Mutating a nanobody against a NIPSNAP domain-containing protein

The target is a NIPSNAP domain-containing protein from a Chloroflexota bacterium.

Target sequence: MAIVHRRTFFGKPGEGDKIIALLKQGEKLFIKFGMKYKARILSDYNSGRTDRIIWEWEVSSLGQLDADMEKAMKDPKAGAEFGAWFGKLTPLITHAEVDNLAVK

Starting nanobody, numbered sequentially along the chain: EVQLVESGGGLVQPGGSLRLSCAASGVTFRNSFMGWFRQAPGKGREFVATHMIIKKRDRTNYADSVKGRFTISRDNAGNSVYLQMNSLRAEDTAVYYCLFNPFGFTASSREYPYWGQGTQVTVSS

Here is the predicted structure of the unmutated complex.
Amino acid sequence: MAIVHRRTFFGKPGEGDKIIALLKQGEKLFIKFGMKYKARILSDYNSGRTDRIIWEWEVSSLGQLDADMEKAMKDPKAGAEFGAWFGKLTPLITHAEVDNLAVK
Amino acid sequence: EVQLVESGGGLVQPGGSLRLSCAASGVTFRNSFMGWFRQAPGKGREFVATHMIIKKRDRTNYADSVKGRFTISRDNAGNSVYLQMNSLRAEDTAVYYCLFNPFGFTASSREYPYWGQGTQVTVSS
């Protein structure tokens, strides 16, 4: 059974494009440390929810996601690079939502 | 509710030192991104030093401009994060903000980055 792990980033006014660019960088970063998933970045289309950006990963289980992150963090460079990346992202958003959705 | 209170800012001469403190309440530290950010007049907020905890591992990271001069730390029992700032320069002048951002991987959640009100650091000869 596949799980879609979805993070919705609620951008501050006008920050949506910066968030998209950071998520593209983040995707490469996570792949570098062994977290390669079927993924996509989605932006608003005609709903008026400007600067809301969605990042989805398809994983085989939440246990796999958890184990992959634990393995990545064994490399000290992963923690440093994830931290720098989060440090650029966090000021651009008001909050995020995490949803885990089963593919039927 | 998470609340963050920064302290330790002030006026200092170039080459001097300050220690910033951030007291947090209503938090747990299992998976969290914490740190210090700063904002100079007319500029965006930039990270200074971060401390990330994922499961049993914690990692620090520093902006290139502060490496070797600043040290982030946290007390183990309390909900306090510190920034030791040494060898201060005029370009370090800014309002410094504490951040606490809990997050999760395996549970649905809302993840709010919590920011303090800021503490002014002024480095002037």

All structures and binding changes described here are computed predictions, not measurements.

Step 1. L99N and G104N alter the binder's CDR3, where Leu99 rests on target Thr90 and the backbone of Gly104 hydrogen-bonds to target Arg7. The computed result is essentially unaltered binding. Asn99 hardly reaches Thr90, while Asn104 keeps the backbone bond, so a loss and a gain may be cancelling. The parent sequence, meaning the best design so far, stays the same and is replaced only when a step improves on it.

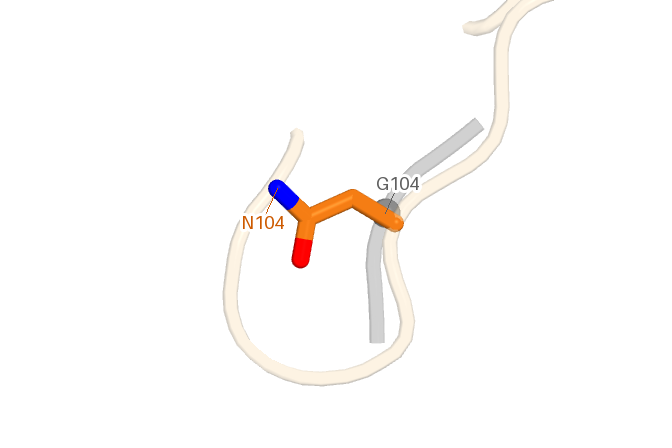
G104N, with the old side chain gray and the new one orange; target residues, blue in these close-ups, are too distant to appear here. In every panel, a dashed line is a polar contact in that particular model; some don't hold up in repeat predictions, and the text doesn't count them.

Step 2. R57K changes a CDR2 arginine lying against target Met73 and Lys74, and Y112F changes a CDR3 tyrosine that grazes target Thr94 and His95. Predicted binding worsens greatly. No reliable complex emerges, so it is unclear which of these seemingly conservative mutations is responsible.

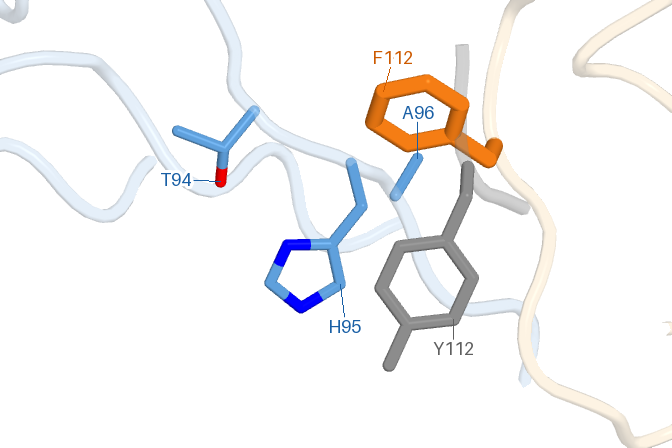
Y112F beside target Thr94, His95 and Ala96.

Step 3. I54S replaces a CDR2 isoleucine that contacts the target's helical Met69 and Met73. Given this mutation, modelled binding drops steeply. The binder can no longer be placed with confidence. Serine is small and polar, and probably leaves the methionines without the nonpolar cover they need.

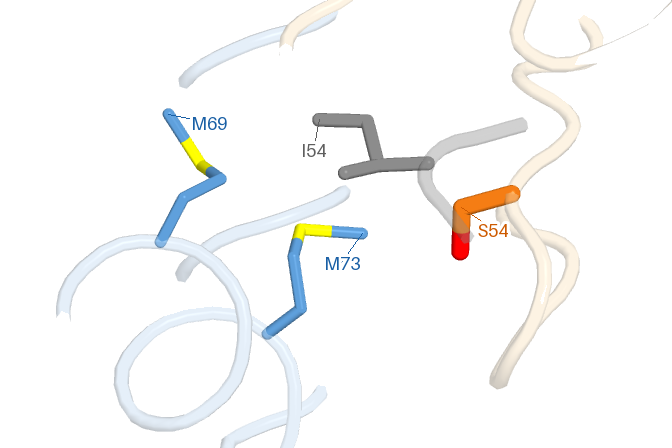
I54S laid onto the parent's pose, with target Met69 and Met73.

Step 4. G104S adds a small side chain to the CDR3 glycine whose backbone bonds to target Arg7. The variant is predicted to be a much stronger binder and becomes the parent sequence. The backbone bond persists. Elsewhere, binder Arg57 gains a salt bridge to target Glu70 and binder Asn61 bonds to the backbone of target Ala80, though some CDR3 contacts lapse. Serine's own contacts do not explain the gain; it may restrict a loop that glycine leaves flexible.

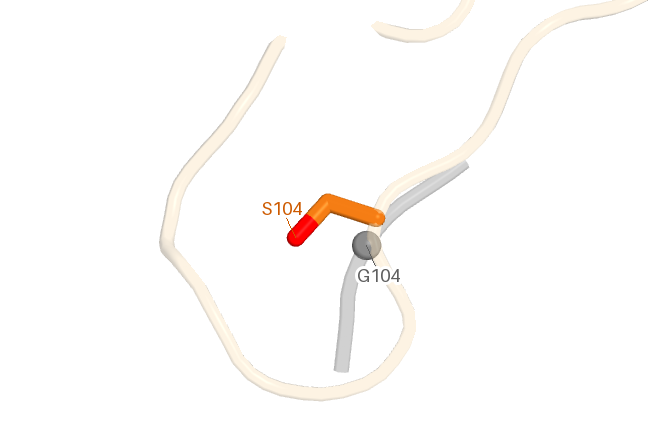
G104S, with no target residue near enough to be drawn.

Step 5. M52F and I54Y both enlarge CDR2 side chains. Met52 lies on target Met73, Gly79, Phe82 and Gly83, and Ile54 on target Met69 and Met73. Under these mutations, predicted affinity moves upward, and both enter the parent sequence. Phe52 extends its reach to target Phe86, while Tyr54 still covers the methionines, contacts target Glu70 and hydrogen-bonds to target Asp66. Binder Lys55 takes over the Glu70 salt bridge from Arg57. Aromatic rings plausibly fill this helical surface better, although the credit cannot be divided between them.

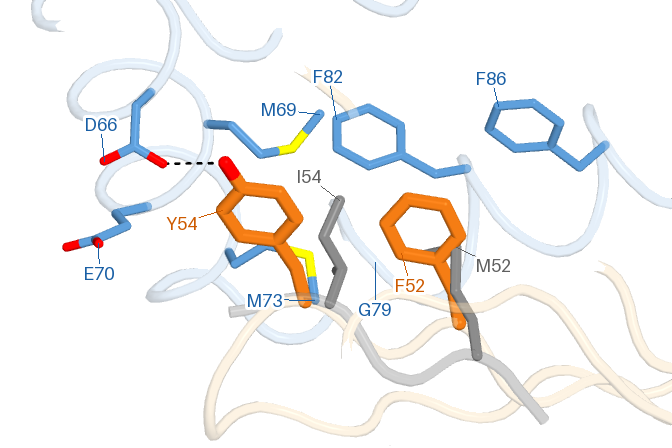
M52F and I54Y among target Asp66, Met69, Glu70, Met73, Gly79, Phe82 and Phe86.

Step 6. S104P and T106Q fall in CDR3. In the current parent, Ser104 only brushes target Arg7 and Val98, while Thr106 contacts target Asp66 and makes a backbone hydrogen bond with target Asn100. The calculation gives far weaker binding. Pro104 meets Arg7 and forms a backbone bond with target His5, but Gln106 loses the threonine's contacts, and binder Phe33, Phe47 and Phe52 each lose some packing. Either proline's rigidity or glutamine's length could be unsettling the loop.

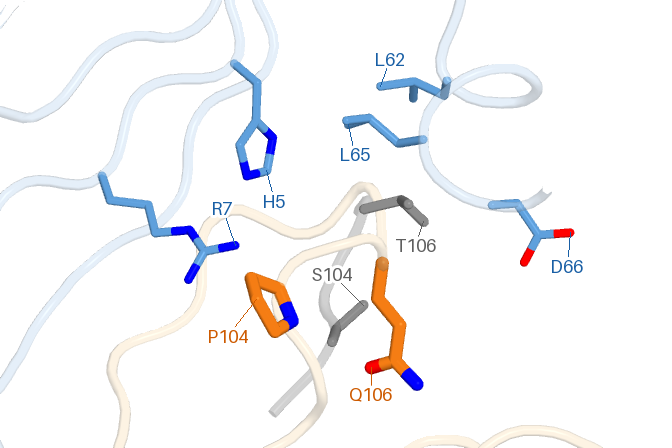
S104P and T106Q near target His5, Arg7, Leu62, Leu65 and Asp66.

Step 7. E111T removes a CDR3 glutamate that engages the target's strands, with a salt bridge to Arg7, a backbone-to-backbone bond to Ala96 and packing against Val98. Modelled binding worsens sharply. Thr111 keeps none of these and touches target His95 instead. A short, neutral side chain cannot supply the charge pairing that appears to anchor this stretch of loop.

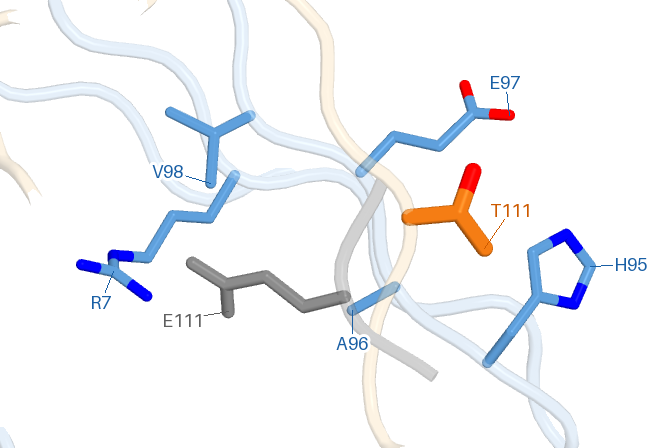
E111T with target Arg7 and His95 through Val98.

Step 8. K55G removes the CDR2 lysine that forms salt bridges with target Asp66 and Glu70, and E111D shortens the glutamate paired with target Arg7. Predicted binding of the nanobody drops. Gly55 forfeits its salt bridges, whereas Asp111 retains the Arg7 pairing and the bond to target Ala96 but loses target Val98. The missing positive charge is a likely cost, though the shorter acid may contribute.

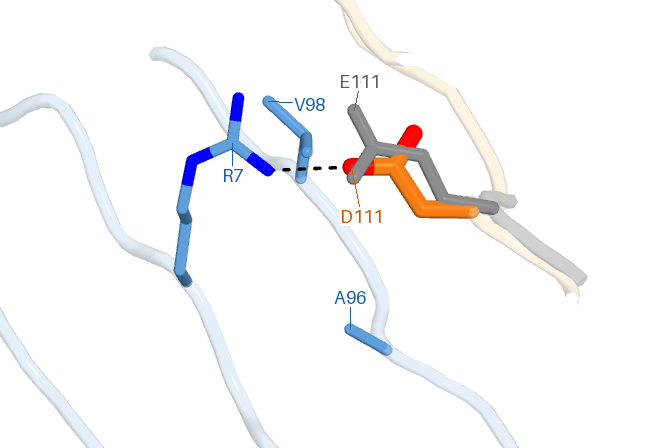
E111D facing target Arg7, Ala96 and Val98.

Step 9. R59L replaces a CDR2 arginine that hydrogen-bonds to the backbone of target Met73 and lies across target Pro76 and Gly79. Compared with the parent sequence, the variant is a weaker binder in the model. Leu59 contacts all of these and target Ala78, but its side chain cannot donate a hydrogen bond. Added nonpolar contact apparently does not repay that loss.

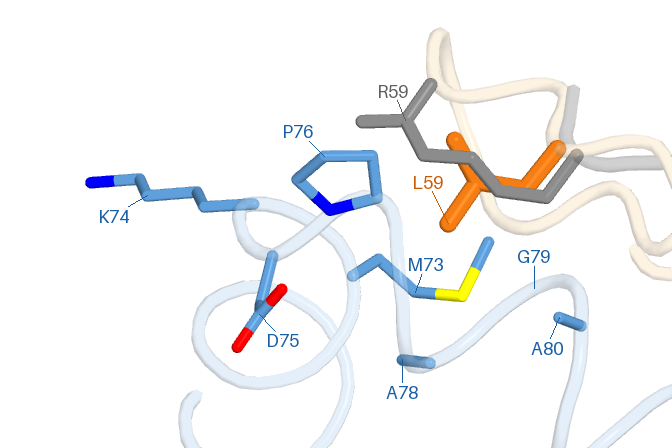
R59L beside target Met73, Pro76, Ala78 and Gly79.

Step 10. L99N, now on its own, replaces the leucine resting on target Thr90. Expected affinity moves downward. Asn99 makes only faint contact, and binder Trp115 loses target Pro91, suggesting that leucine supports a small nonpolar cluster. Asn104 may have masked this cost in step 1, although the parent was different then.

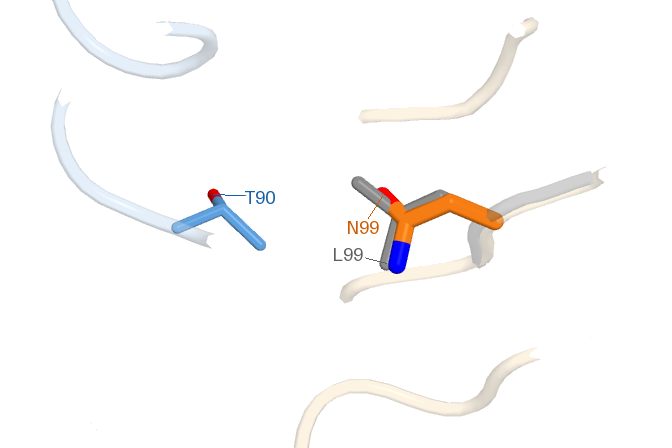
L99N next to target Thr90.

Step 11. L99I puts an isomer in place of the same leucine against target Thr90. Computed binding is much weaker. Ile99 still touches Thr90, while binder Phe52 loses target Gly79 and binder Asn61 loses its bond to target Ala80. These contacts hardly explain so large a penalty. Branching next to the backbone may fit poorly at the base of CDR3, so hydrophobicity alone seems insufficient.

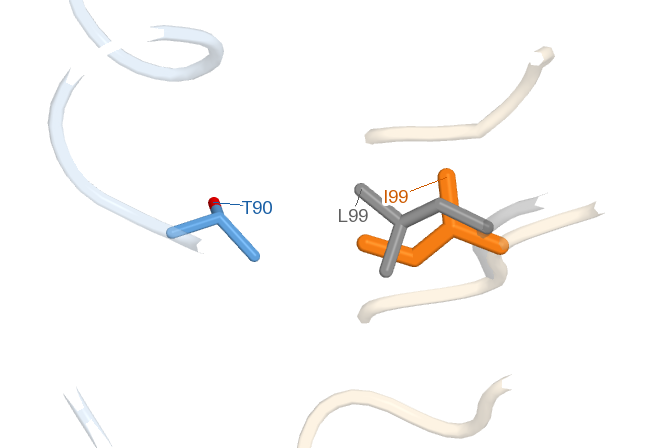
L99I next to target Thr90.

Step 12. K55N substitutes a neutral amide for the lysine bridging target Asp66 and Glu70. Binding is predicted to worsen markedly. Asn55 offers a hydrogen bond to Glu70 but no salt bridge. Together with step 8, this suggests that the acidic patch favors a long, positive side chain, though it does not explain why the glycine variant suffers less.

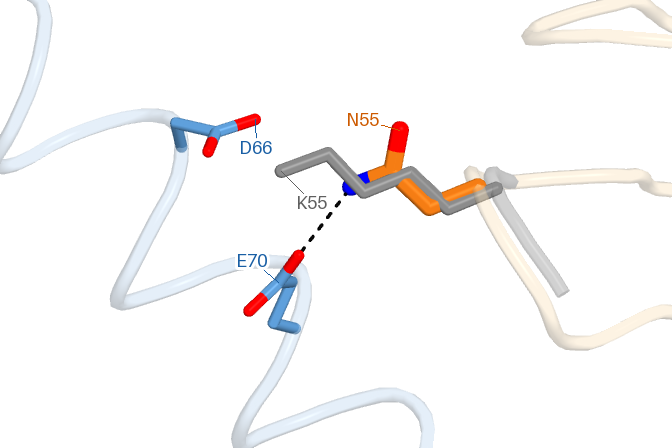
K55N facing target Asp66 and Glu70.

Step 13. R59N places a shorter polar residue where arginine bonds to the backbone of target Met73 and covers target Pro76 and Gly79. Given this mutation, computed binding drops. Asn59 touches only Gly79. Leucine provides packing and asparagine polarity, but the site seems to need arginine's combination of reach and hydrogen bonding.

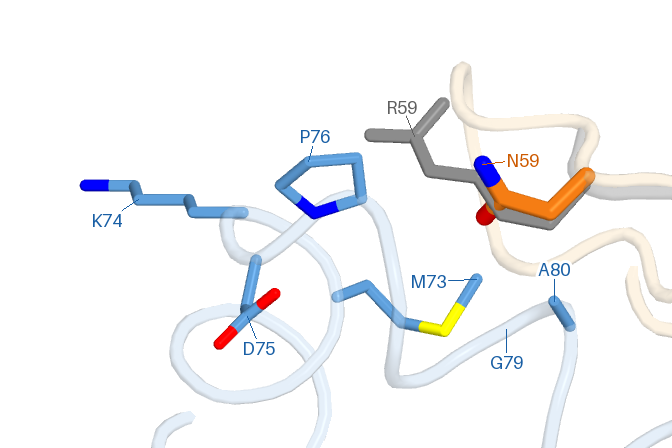
R59N near target Met73, Pro76 and Gly79.

Step 14. T50Y enlarges a CDR2 threonine that scarcely meets target Gly83 and Ala84. The variant is predicted to be a weaker binder than the parent sequence. Tyr50 hydrogen-bonds to the backbone of Gly83 and lies against both it and target Gly87, but binder Phe52 loses target Phe86. The new ring may win its contacts by crowding a more useful neighbor.

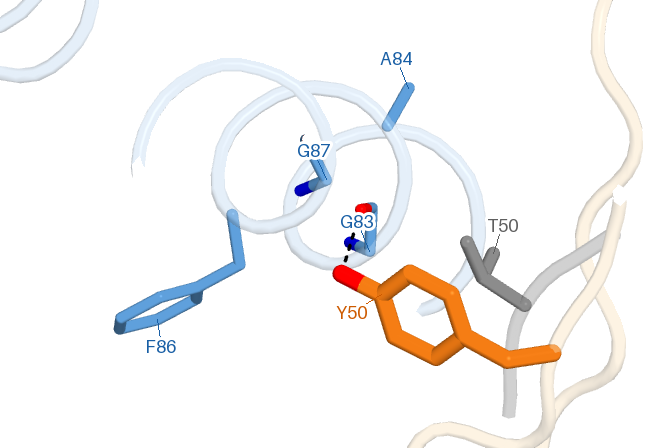
T50Y over target Gly83, Ala84, Phe86 and Gly87.

Step 15. F33L trims a CDR1 phenylalanine lying on target Gly83, Phe86 and Gly87. Under this mutation, modelled affinity moves upward, and Leu33 joins the parent sequence. Leucine gives up Gly87, but binder Asn101 and Phe103 now both reach Phe86. The smaller side chain probably lets CDR3 settle around that target ring.

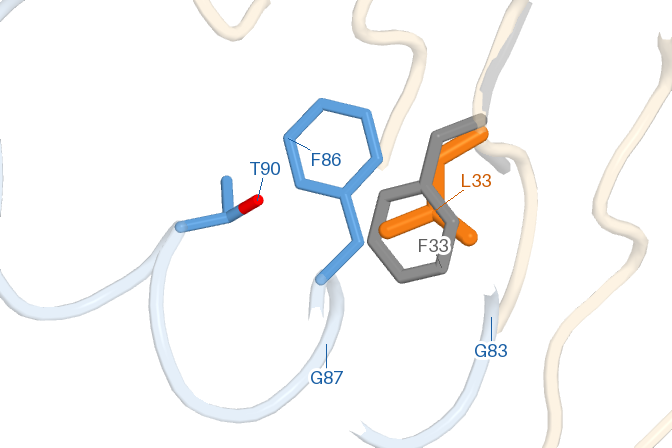
F33L with target Gly83, Phe86, Gly87 and Thr90.

Step 16. F52Q replaces the ring that spans target Met73, Gly79, Phe82, Gly83 and Phe86. The prediction is for far weaker binding. No dependable binding arrangement is found. This nonpolar patch accepts methionine or phenylalanine, and burying an amide there probably strips away water without offering hydrogen bonds in return.

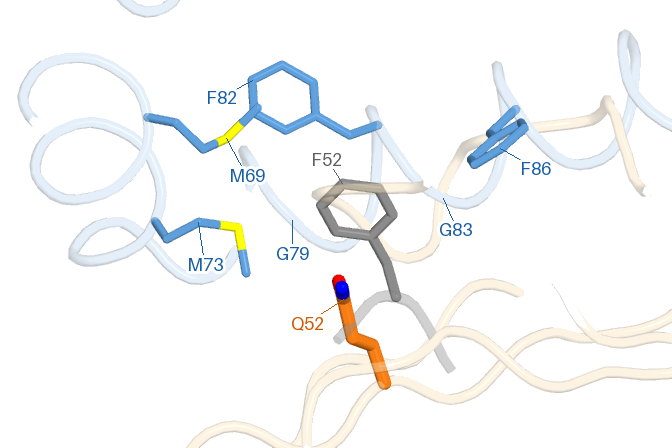
F52Q laid onto the parent's pose, with target Met69, Met73, Gly79, Phe82, Gly83 and Phe86.

Step 17. Y54V shrinks the tyrosine that bonds to target Asp66 and covers target Met69, Glu70 and Met73, while P113L replaces a CDR3 proline resting on target Thr90 and Thr94. Predicted binding worsens greatly. The nanobody docks differently, with Val54 grazing target Val98 and Leu113 occupying target Met73, Gly79 and Phe82. Losing either tyrosine's bulk or proline's constraint could undermine the original fit.

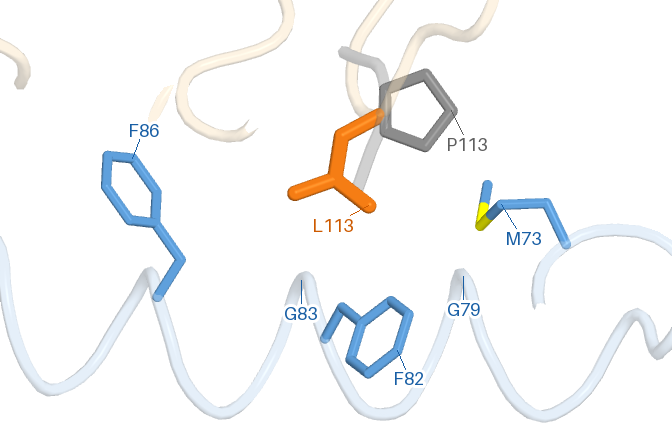
P113L, with the old binder laid onto the new pose, near target Met73, Gly79, Phe82, Gly83 and Phe86.

Step 18. F52W enlarges the ring on the target's nonpolar helical patch, and E111I removes the acid paired with target Arg7. Modelled binding of the nanobody drops steeply. Trp52 gains target Met69 but loses Met73 and Phe86. Ile111 keeps the backbone bond to target Ala96 without the salt bridge. Step 7 suggests that losing the acid could be enough, so tryptophan cannot be judged separately.

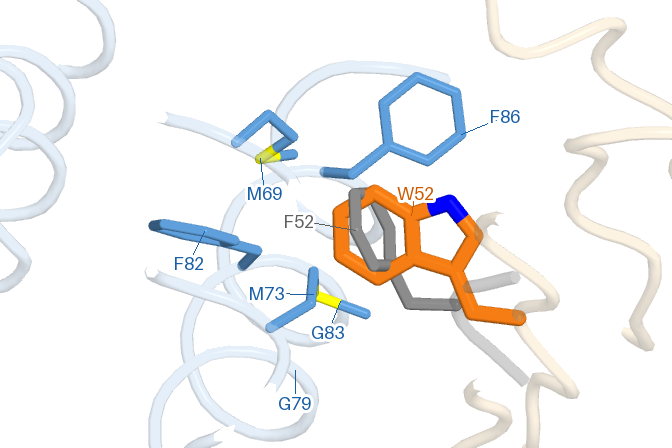
F52W among target Met69, Met73, Gly79, Phe82, Gly83 and Phe86.

Step 19. F105H and R110H alter CDR3, where Phe105 contacts target Leu65 and Met69 and Arg110 forms a salt bridge with target Glu97. The variant is computed to be a weaker binder than the parent sequence. His105 keeps the same neighbors but is more polar, and His110 trades the salt bridge for a hydrogen bond. Either may be a poorer chemical match despite staying in contact.

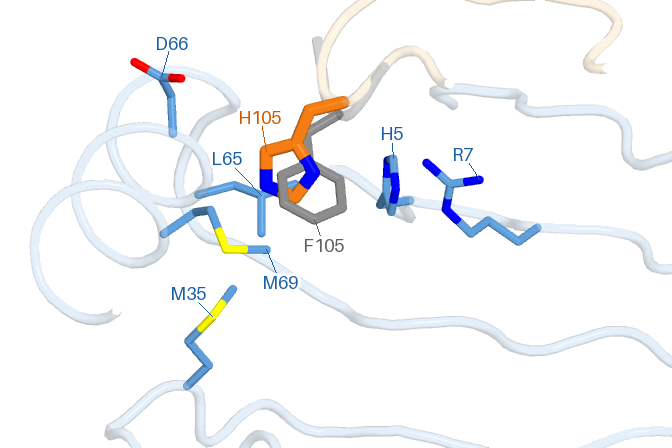
F105H near target His5, Arg7, Met35, Leu65, Asp66 and Met69.

The best design comes from step 15 and carries F33L, M52F, I54Y and G104S. It has a confidently modelled interface and is predicted to bind far better than the starting nanobody.

Final sequence: EVQLVESGGGLVQPGGSLRLSCAASGVTFRNSLMGWFRQAPGKGREFVATHFIYKKRDRTNYADSVKGRFTISRDNAGNSVYLQMNSLRAEDTAVYYCLFNPFSFTASSREYPYWGQGTQVTVSS

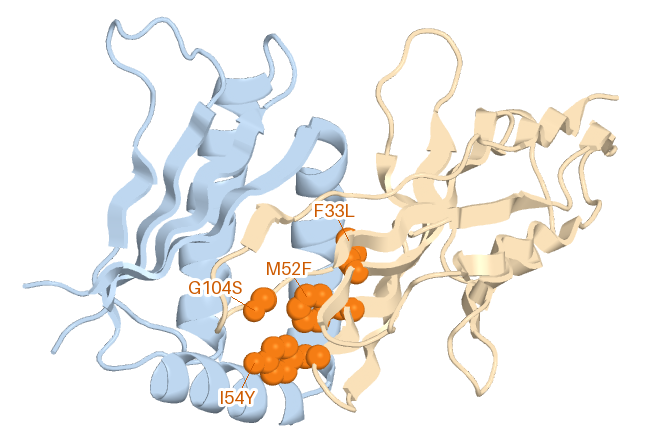
The final complex, with the target pale blue, the binder pale orange and the mutated side chains as orange spheres.

The predictions favor a binder that covers the target's helices with well-fitted nonpolar side chains. Binder Phe52 and Tyr54 together serve the surface running from target Met69 and Met73 to Phe82 and Phe86. Leucine suits binder position 33, where it seems to leave room for CDR3, and position 99, against target Thr90.

Around that core, the predictions favor long, charged side chains: binder Lys55 for target Asp66 and Glu70, Arg59 for the backbone of target Met73, and Glu111 for target Arg7. CDR3 also pairs its backbone with the target strand at Ala96 and Val98, and does best with serine at position 104. Binder Arg57, Phe105, Thr106, Arg110, Tyr112 and Pro113 are reasonable to keep, though each is tested only alongside another mutation.

The changes to avoid, according to the model, are serine at binder position 54, glutamine at 52, tyrosine at 50, isoleucine or asparagine at 99, and loss of charge at 55, 59 or 111. An added contact is a poor bargain when it displaces a neighbor or costs a well-placed polar bond.